Designing a minibinder against a CopG domain protein

The target is a ribbon-helix-helix protein CopG domain-containing protein from Lactobacillaceae.

Target sequence: MVNKSKKVSTHIELDEDDNLDLQHMAKSEKISKKELIQNIIQSYLHEQRVSELLPNMIDQNHRLAEFLNDVKELLVANSLSLNQIKSLLYEQAGLDDEFNEEAKKILNDDRQTFNDEESGDNE

Starting binder: SSQTKKYIVSTIESIELAESLIAQAAGNKELVKMLKEARKQLKKNLPSLFVIYKEEEKLEKKKKNN

In silico complex, binder last:
């Protein structure tokens, strides 16, 4: 019972020169050609995931964390009314226009997430 | 890697912070909506971070630490 990842057999055709290069590299690294090809594919997919996704996700999460910490500091003051907190957020958002635009994008792209099964007044 | 693990931990901590702030912001519908959206986005990114982390662990173990 060790099959945690599903494996699929796939047939591919390689250019003769590519196949010979892979055989040579595998011999040099003292592994099978199959193992070398698997390592190359795994590294490529990982690099794609890191290069295309990770920087944007990290930046978004960092900005969201900064927003959350700003809200925390305002609420901890306890002397601020909700209107004062709202006013300070608008002022801070003006100083951080990039975050404000990103928040608008999130709200516009995902309207369904505002429906938490509370009463839906559509006005 | 250790850096991706730190991102995962900080993301989880931010989700927990958002949940706490939602409870404290009750009464301000606009603020609660913004906090819930922030929480949702943080939660959406978490699975991808775990995939990247597990791939990095696998690749590091295949590398020879000679």
């Amino acid at each position: 019972m060790v099959n945690k990842s599903k494996k699929v057999s796939t047939h591919i055709e390689l250019d003769e020169d590519d196949n010979l290069d892979l055989q040579h590299m595998a011999k040099s690294e003292k592994i099978s050609k199959k193992e070398l090809i698997q390592n190359i594919i795994q590294s490529y997919l990982h690099e794609q995931r890191v290069s295309e996704l990770l920087p944007n996700m990290i930046d978004q999460n960092h900005r969201l964390a900064e927003f959350l910490n700003d809200v925390k500091e305002l609420l901890v003051a306890n002397s601020l009314s909700l209107n004062q907190i709202k006013s300070l957020l608008y002022e801070q958002a003006g100083l951080d226009d990039e975050f404000n635009e990103e928040a608008k994008k999130i709200l516009n792209d995902d309207r369904q997430t505002f429906n938490d099964e509370e009463s839906g007044d559509n006005e | 890697s250790s850096q991706t693990k730190k991102y995962i931990v900080s993301t989880i901590e931010s989700i927990e912070l958002a949940e706490s702030l939602i409870a404290q912001a009750a009464g301000n519908k606009e603020l609660v909506k913004m906090l819930k959206e922030a929480r949702k986005q943080l939660k959406k990114n978490l699975p991808s971070l775990f995939v990247i982390y597990k791939e990095e662990e696998k690749l590091e173990k295949k590398k020879k630490n000679n």

Every structure and outcome here reflects a computed prediction of the interface, not a laboratory measurement.

What happens when the starting binder, our reference, takes the replacements A38R/S48G? The mutant is predicted to bind far more weakly. In the binder's second helix, A38 rests against target F67 and S48 against target M57. The mutant cannot be placed reliably, but arginine may crowd F67, and glycine may loosen the helix.

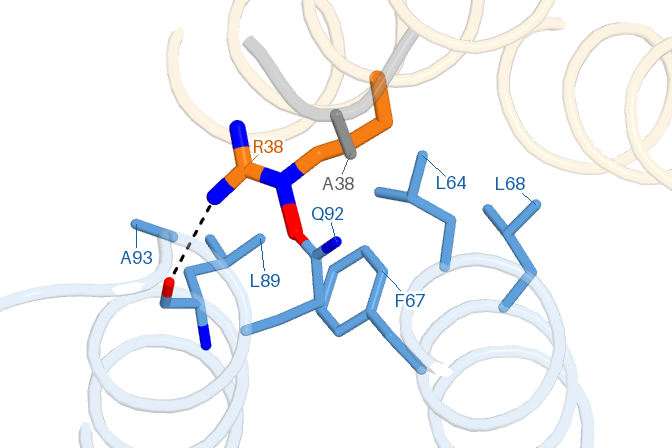
A38R near target L64, F67 and L68, with the old side chain gray, the new one orange and target residues blue. Each close-up shows one of several predicted models, with close polar atoms joined by dashes; the discussion ignores those that don't recur across predictions.

How does K40L/E55Q compare with the reference? It is predicted to bind more weakly. Binder K40 has no lasting partner, whereas E55 forms a hydrogen bond with target H46 and a salt bridge with target R49. The new contacts are uncertain, but neutral glutamine cannot keep a salt bridge, a plausible cost.

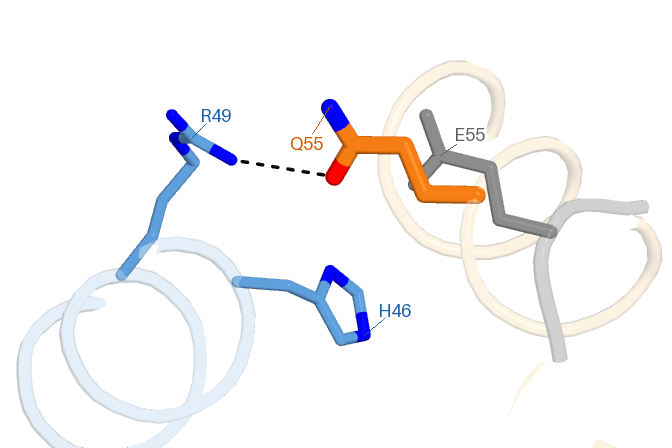
E55Q with target H46 and R49.

What do the smaller side chains of A18G/V51A do? The prediction is weaker binding, with no dependable arrangement of the complex. Binder A18, in the first helix, meets target L68, and binder V51 lies against target R49. Trimming them probably removes useful packing.

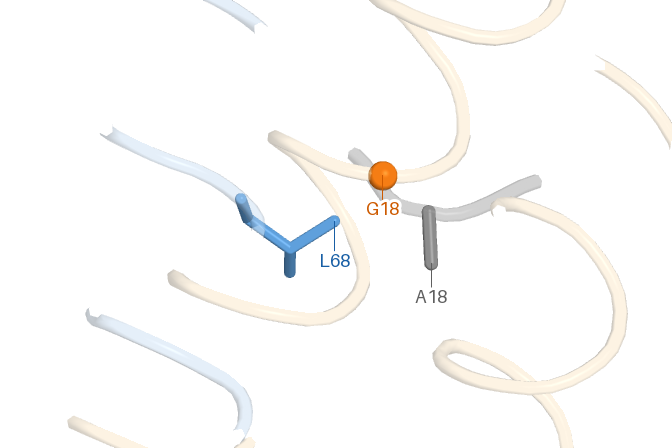
A18G with target L68.

And I52V/L59F, which keeps both positions hydrophobic? This mutant is also predicted to bind more weakly. Binder I52 touches target R49, and binder L59 touches target S43 and H46. Valine may fall short or phenylalanine fit awkwardly, though the mutant's position is too uncertain to tell.

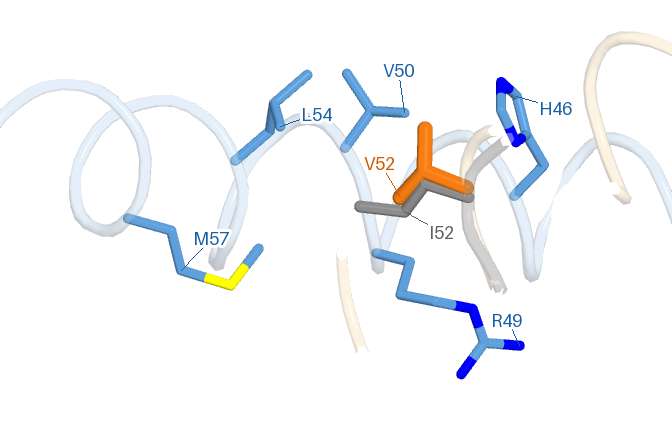
I52V overlaid on the reference's pose, with target H46, R49 and V50.

What if I52V comes as part of S14Q/K40P/I52V? Predicted binding is far weaker, and no clear binding mode emerges. Binder S14 only grazes target A65 and L68. Proline is a natural suspect, since it can break the second helix even from a position without a steady target contact.

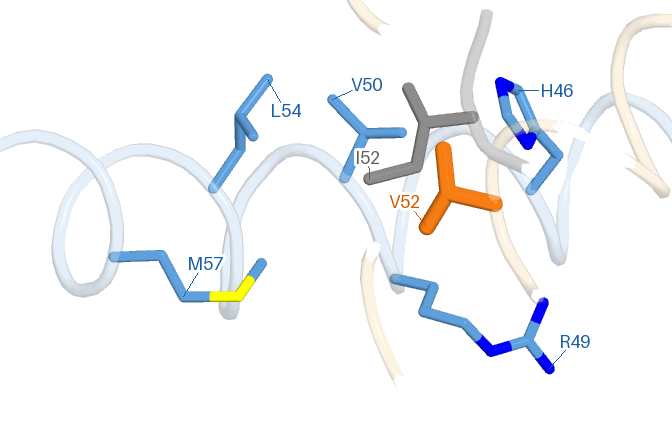
I52V with target H46, R49 and V50.

How does M34H/K36R/L59V fare? It is predicted to bind far more weakly. Binder M34 lies against target F67, and binder K36 just brushes target D116. The new contacts are unresolved, but polar histidine may suit F67 poorly, and valine may not reach the target residues that binder L59 covers.

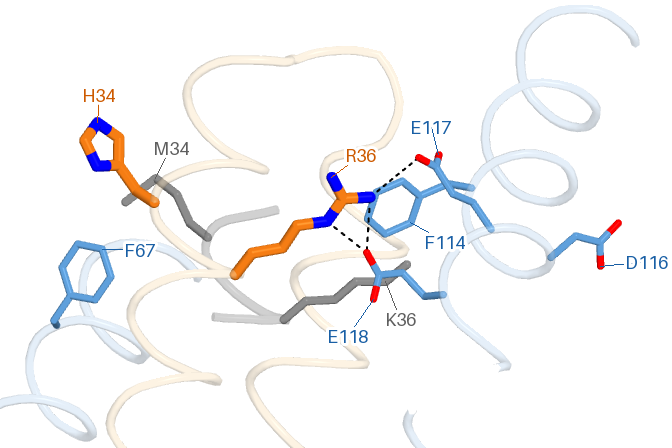
M34H and K36R with target F67, F114 and D116.

What comes of adding two tryptophans in Y7W/L35W/K58T? The mutant is expected to bind far more weakly and has no trustworthy placement. Binder Y7 meets target I58, binder L35 sits against target F67 and V71, and binder K58 skims target Q42. Tryptophan may be too bulky, particularly at 35.

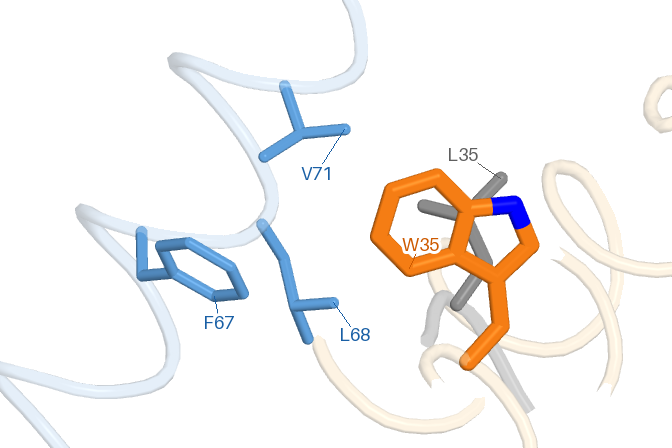
L35W with target F67, L68 and V71.

Where does L42W/N45M/K62Q lead? To far weaker predicted binding, with the geometry unsettled. Binder L42 contacts target N61 and L64, where tryptophan may not fit. Methionine would also forfeit the hydrogen bonds from binder N45 to target Q60 and N61, and glutamine may alter those from binder K62 to target N39 and Q42.

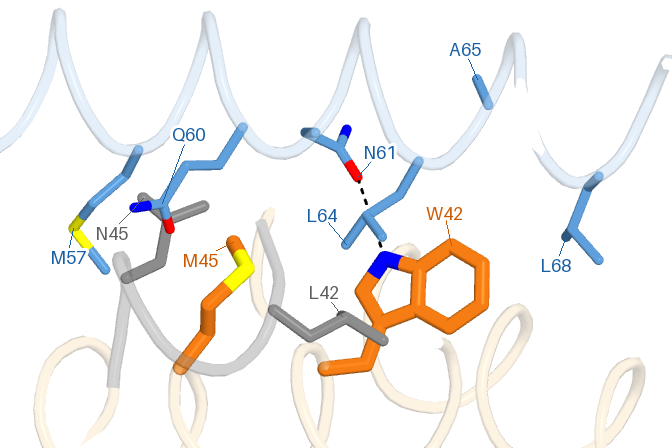
L42W and N45M with target M57, Q60, N61 and L64.

What about L21E/Q24N/N45G? It too is predicted to bind far more weakly. Binder L21 nestles among target L68, V71 and K72, while binder Q24 hardly reaches target L75. Without a reliable complex, we can only infer that a charge suits this largely hydrophobic patch poorly, and that losing the N45 side chain adds to the cost.

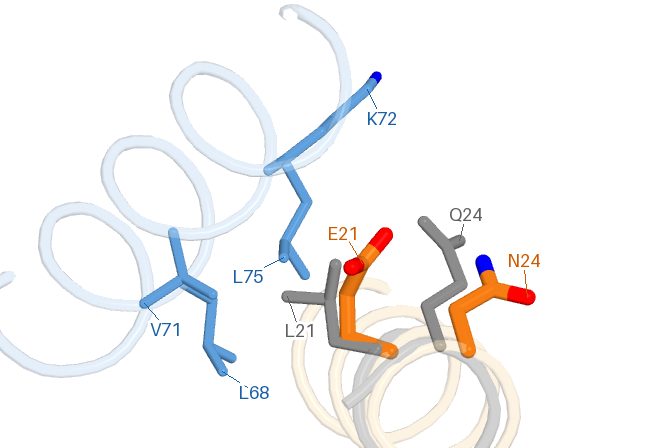
L21E and Q24N overlaid on the reference's pose, with target L68, V71, K72 and L75.

Does Y7R/E30D make a difference? Yes, the mutant is predicted to bind more weakly, though how it would sit is unclear. Binder E30 has no regular partner on the target, so the likelier cause is a charged arginine replacing tyrosine beside hydrophobic target I58.

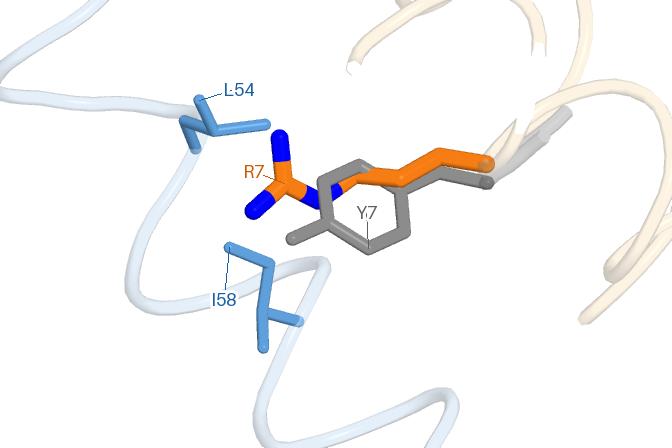
Y7R with target L54 and I58.

What follows from Y7V/K40P/I52V? Binding is predicted to be far weaker, and the contacts cannot be assigned. Valine at 7 offers target I58 less surface. Both mutants containing K40P/I52V suffer badly, which fits a disrupted helix without isolating the proline.

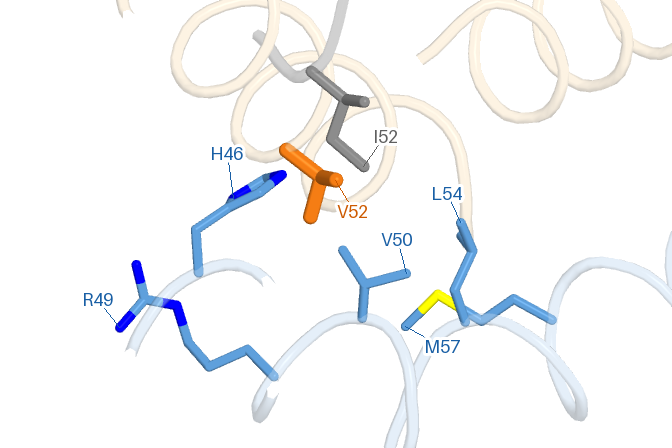
I52V with target H46, R49, V50, L54 and M57.

How does the binder respond to L35A/K40R? It is predicted to bind more weakly, so the starting design remains the reference. The mutant's placement is doubtful, but arginine preserves the charge at 40, while alanine probably leaves a gap beside target F67 and V71. Alongside the tryptophan mutant, this suggests that position 35 prefers leucine's size.

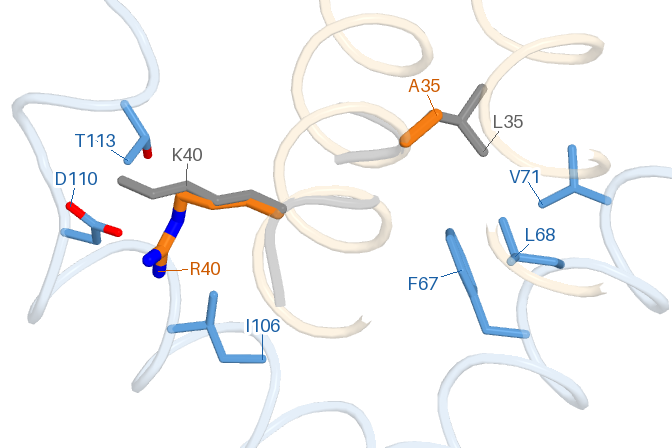
L35A and K40R overlaid on the reference's pose, with target residues including F67, V71 and D110.

What does Y7Q/S14L do? This mutant is predicted to bind more tightly and becomes the reference. Where serine made only glancing contact, binder L14 settles against target N61, A65 and L68. Binder Q7 keeps target I58 and adds target L54, which binder Q3 now also meets. Binder L42 loses its packing against target N61, N45 its hydrogen bond to that residue, and S48 its contact with target M57. Fuller packing along the first helix seems to outweigh these losses, though neither replacement can take sole credit.

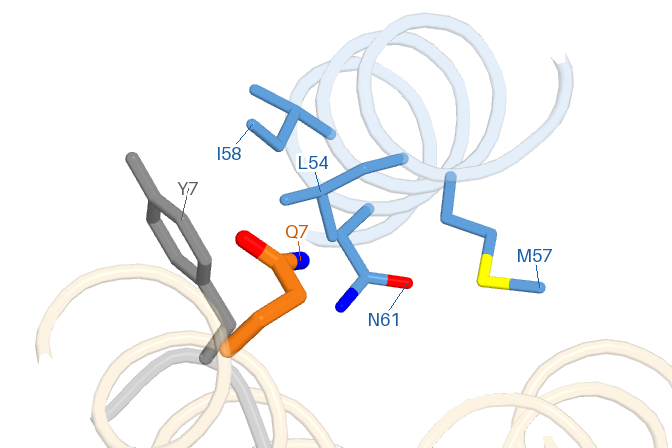
Y7Q with target L54, M57, I58 and N61.

What happens when T4I/I52L/N65G is added? The result is predicted to bind more tightly still and takes over as the reference. Binder I52 was by now resting against target V50, whereas L52 reaches target H46, R49, V50 and L53. Position 4 makes only light contacts before and after, and 65 makes no steady ones. Elsewhere, binder Q7 gains a hydrogen bond to the backbone of target M57, binder S10 gains one to target N61, and binder E56 loses its contact with target H46. Leucine's shape plausibly helps, but it is not tested alone.

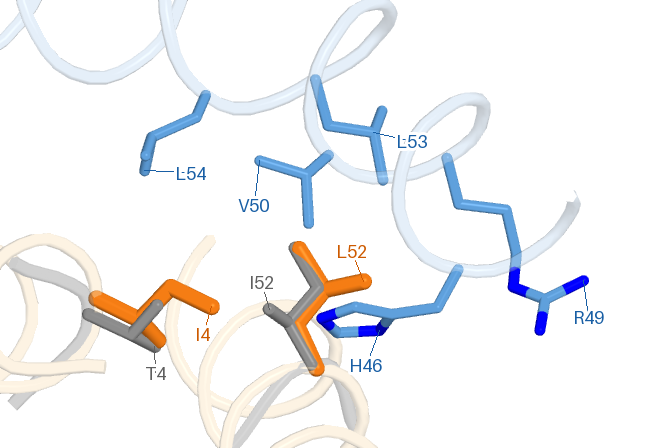
I52L and T4I with target H46, R49, V50, L53 and L54.

How does I4L/L59K compare with this reference? It is predicted to bind more weakly. Binder L4 keeps the same faint contacts. Binder K59 exchanges leucine's packing against target Q42 and H46 for a hydrogen bond to target S43. Binder E56 regains target H46, but binder K62 loses its hydrogen bond to target Q42. The new contacts apparently do not repay the old ones.

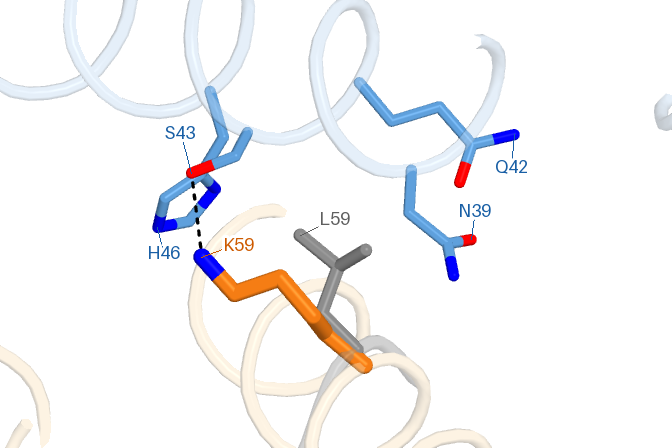
L59K with target N39, Q42, S43 and H46.

What is the effect of M34S/K62I? The mutant is predicted to bind about as tightly as the reference, which stays in place. Binder S34 retains only a trace of methionine's contact with target F67, and binder I62 leans on target N39 instead of hydrogen bonding to N39 and Q42. Binder L52 also loses target L53. The contacts do not explain why these losses cost so little.

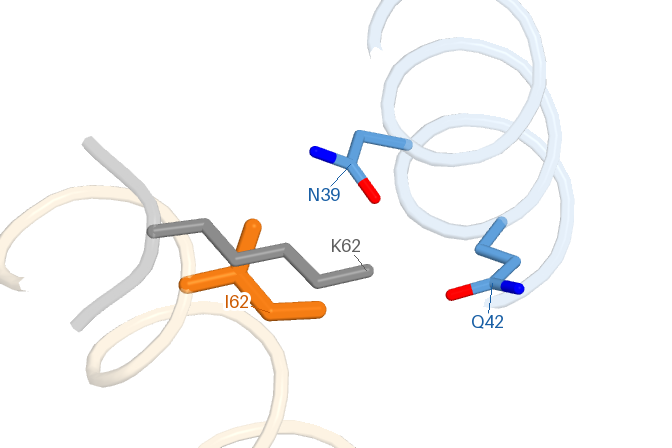
K62I with target N39 and Q42.

And L59K in different company, as S10T/K29P/L59K? Weaker binding is predicted again. Binder K59 now forms a salt bridge with target E47, but gives up leucine's packing. Binder T10 loses serine's hydrogen bond to target N61, and binder Q7 shifts its own from target M57 to N61. Position 29 has no steady contact either way. Lost packing at 59 may be the cost both lysine mutants share.

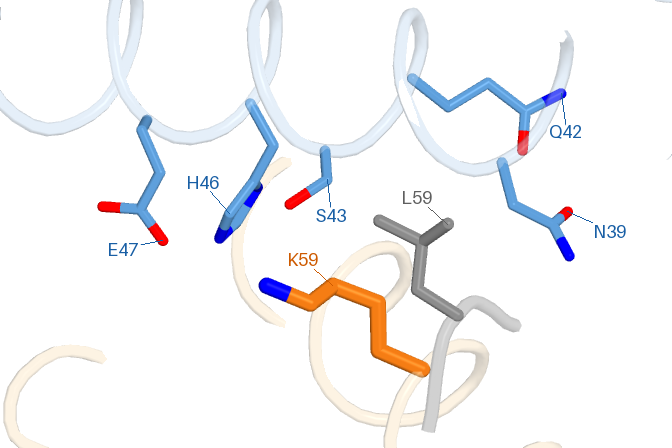
L59K with target Q42, S43, H46 and E47.

What does S10G/L59Y bring? It is predicted to bind more weakly, leaving the reference unchanged. Binder Y59 lies against target Q42, S43 and H46 and hydrogen bonds to the Q42 backbone. However, binder G10 loses the hydrogen bond to target N61, and binder Q7 loses its bond to target M57. Those losses, or glycine's flexibility, may outweigh whatever tyrosine adds.

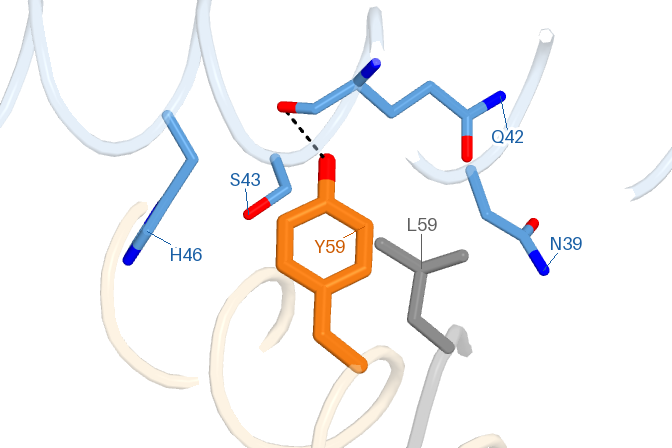
L59Y with target N39, Q42, S43 and H46.

The best design overall carries T4I/Y7Q/S14L/I52L/N65G. It is predicted to bind far more tightly than the starting binder, with moderate confidence in its modelled interface.

Final binder: SSQIKKQIVSTIELIELAESLIAQAAGNKELVKMLKEARKQLKKNLPSLFVLYKEEEKLEKKKKGN

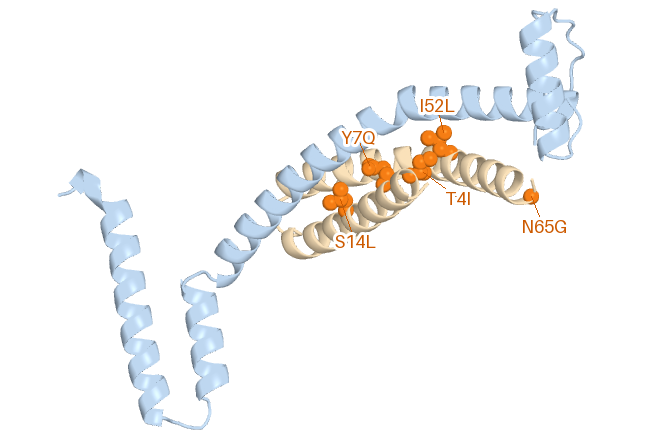
The final complex, with the target pale blue, the binder pale orange and side chains that differ from the start as orange spheres.

For this target, the predictions favor two unbroken helices presenting modestly sized hydrophobic side chains. Binder L14, L17, A18, L21, A25, L31, L35, A38 and L42 cover the target patch formed by L64, F67, L68, V71 and L75. Further along, binder L49 meets target M57, and leucines at 52 and 59 flank target H46.

The favored polar contacts run from binder Q7 to the target M57 backbone, from S10 and T11 to target N61, from Q41 and N45 to target Q60, and from acidic E55 to target H46 and R49. Binder M34 and K62 appear more tolerant of change.

Because every mutant combines replacements, lessons about single positions remain inferences. With that caution, the predictions argue against proline or glycine within the contacting stretches of helix, very bulky side chains at 35, 38 or 42, alanine at 35, a charge at 7, 21 or 59, and removing the charge at 55.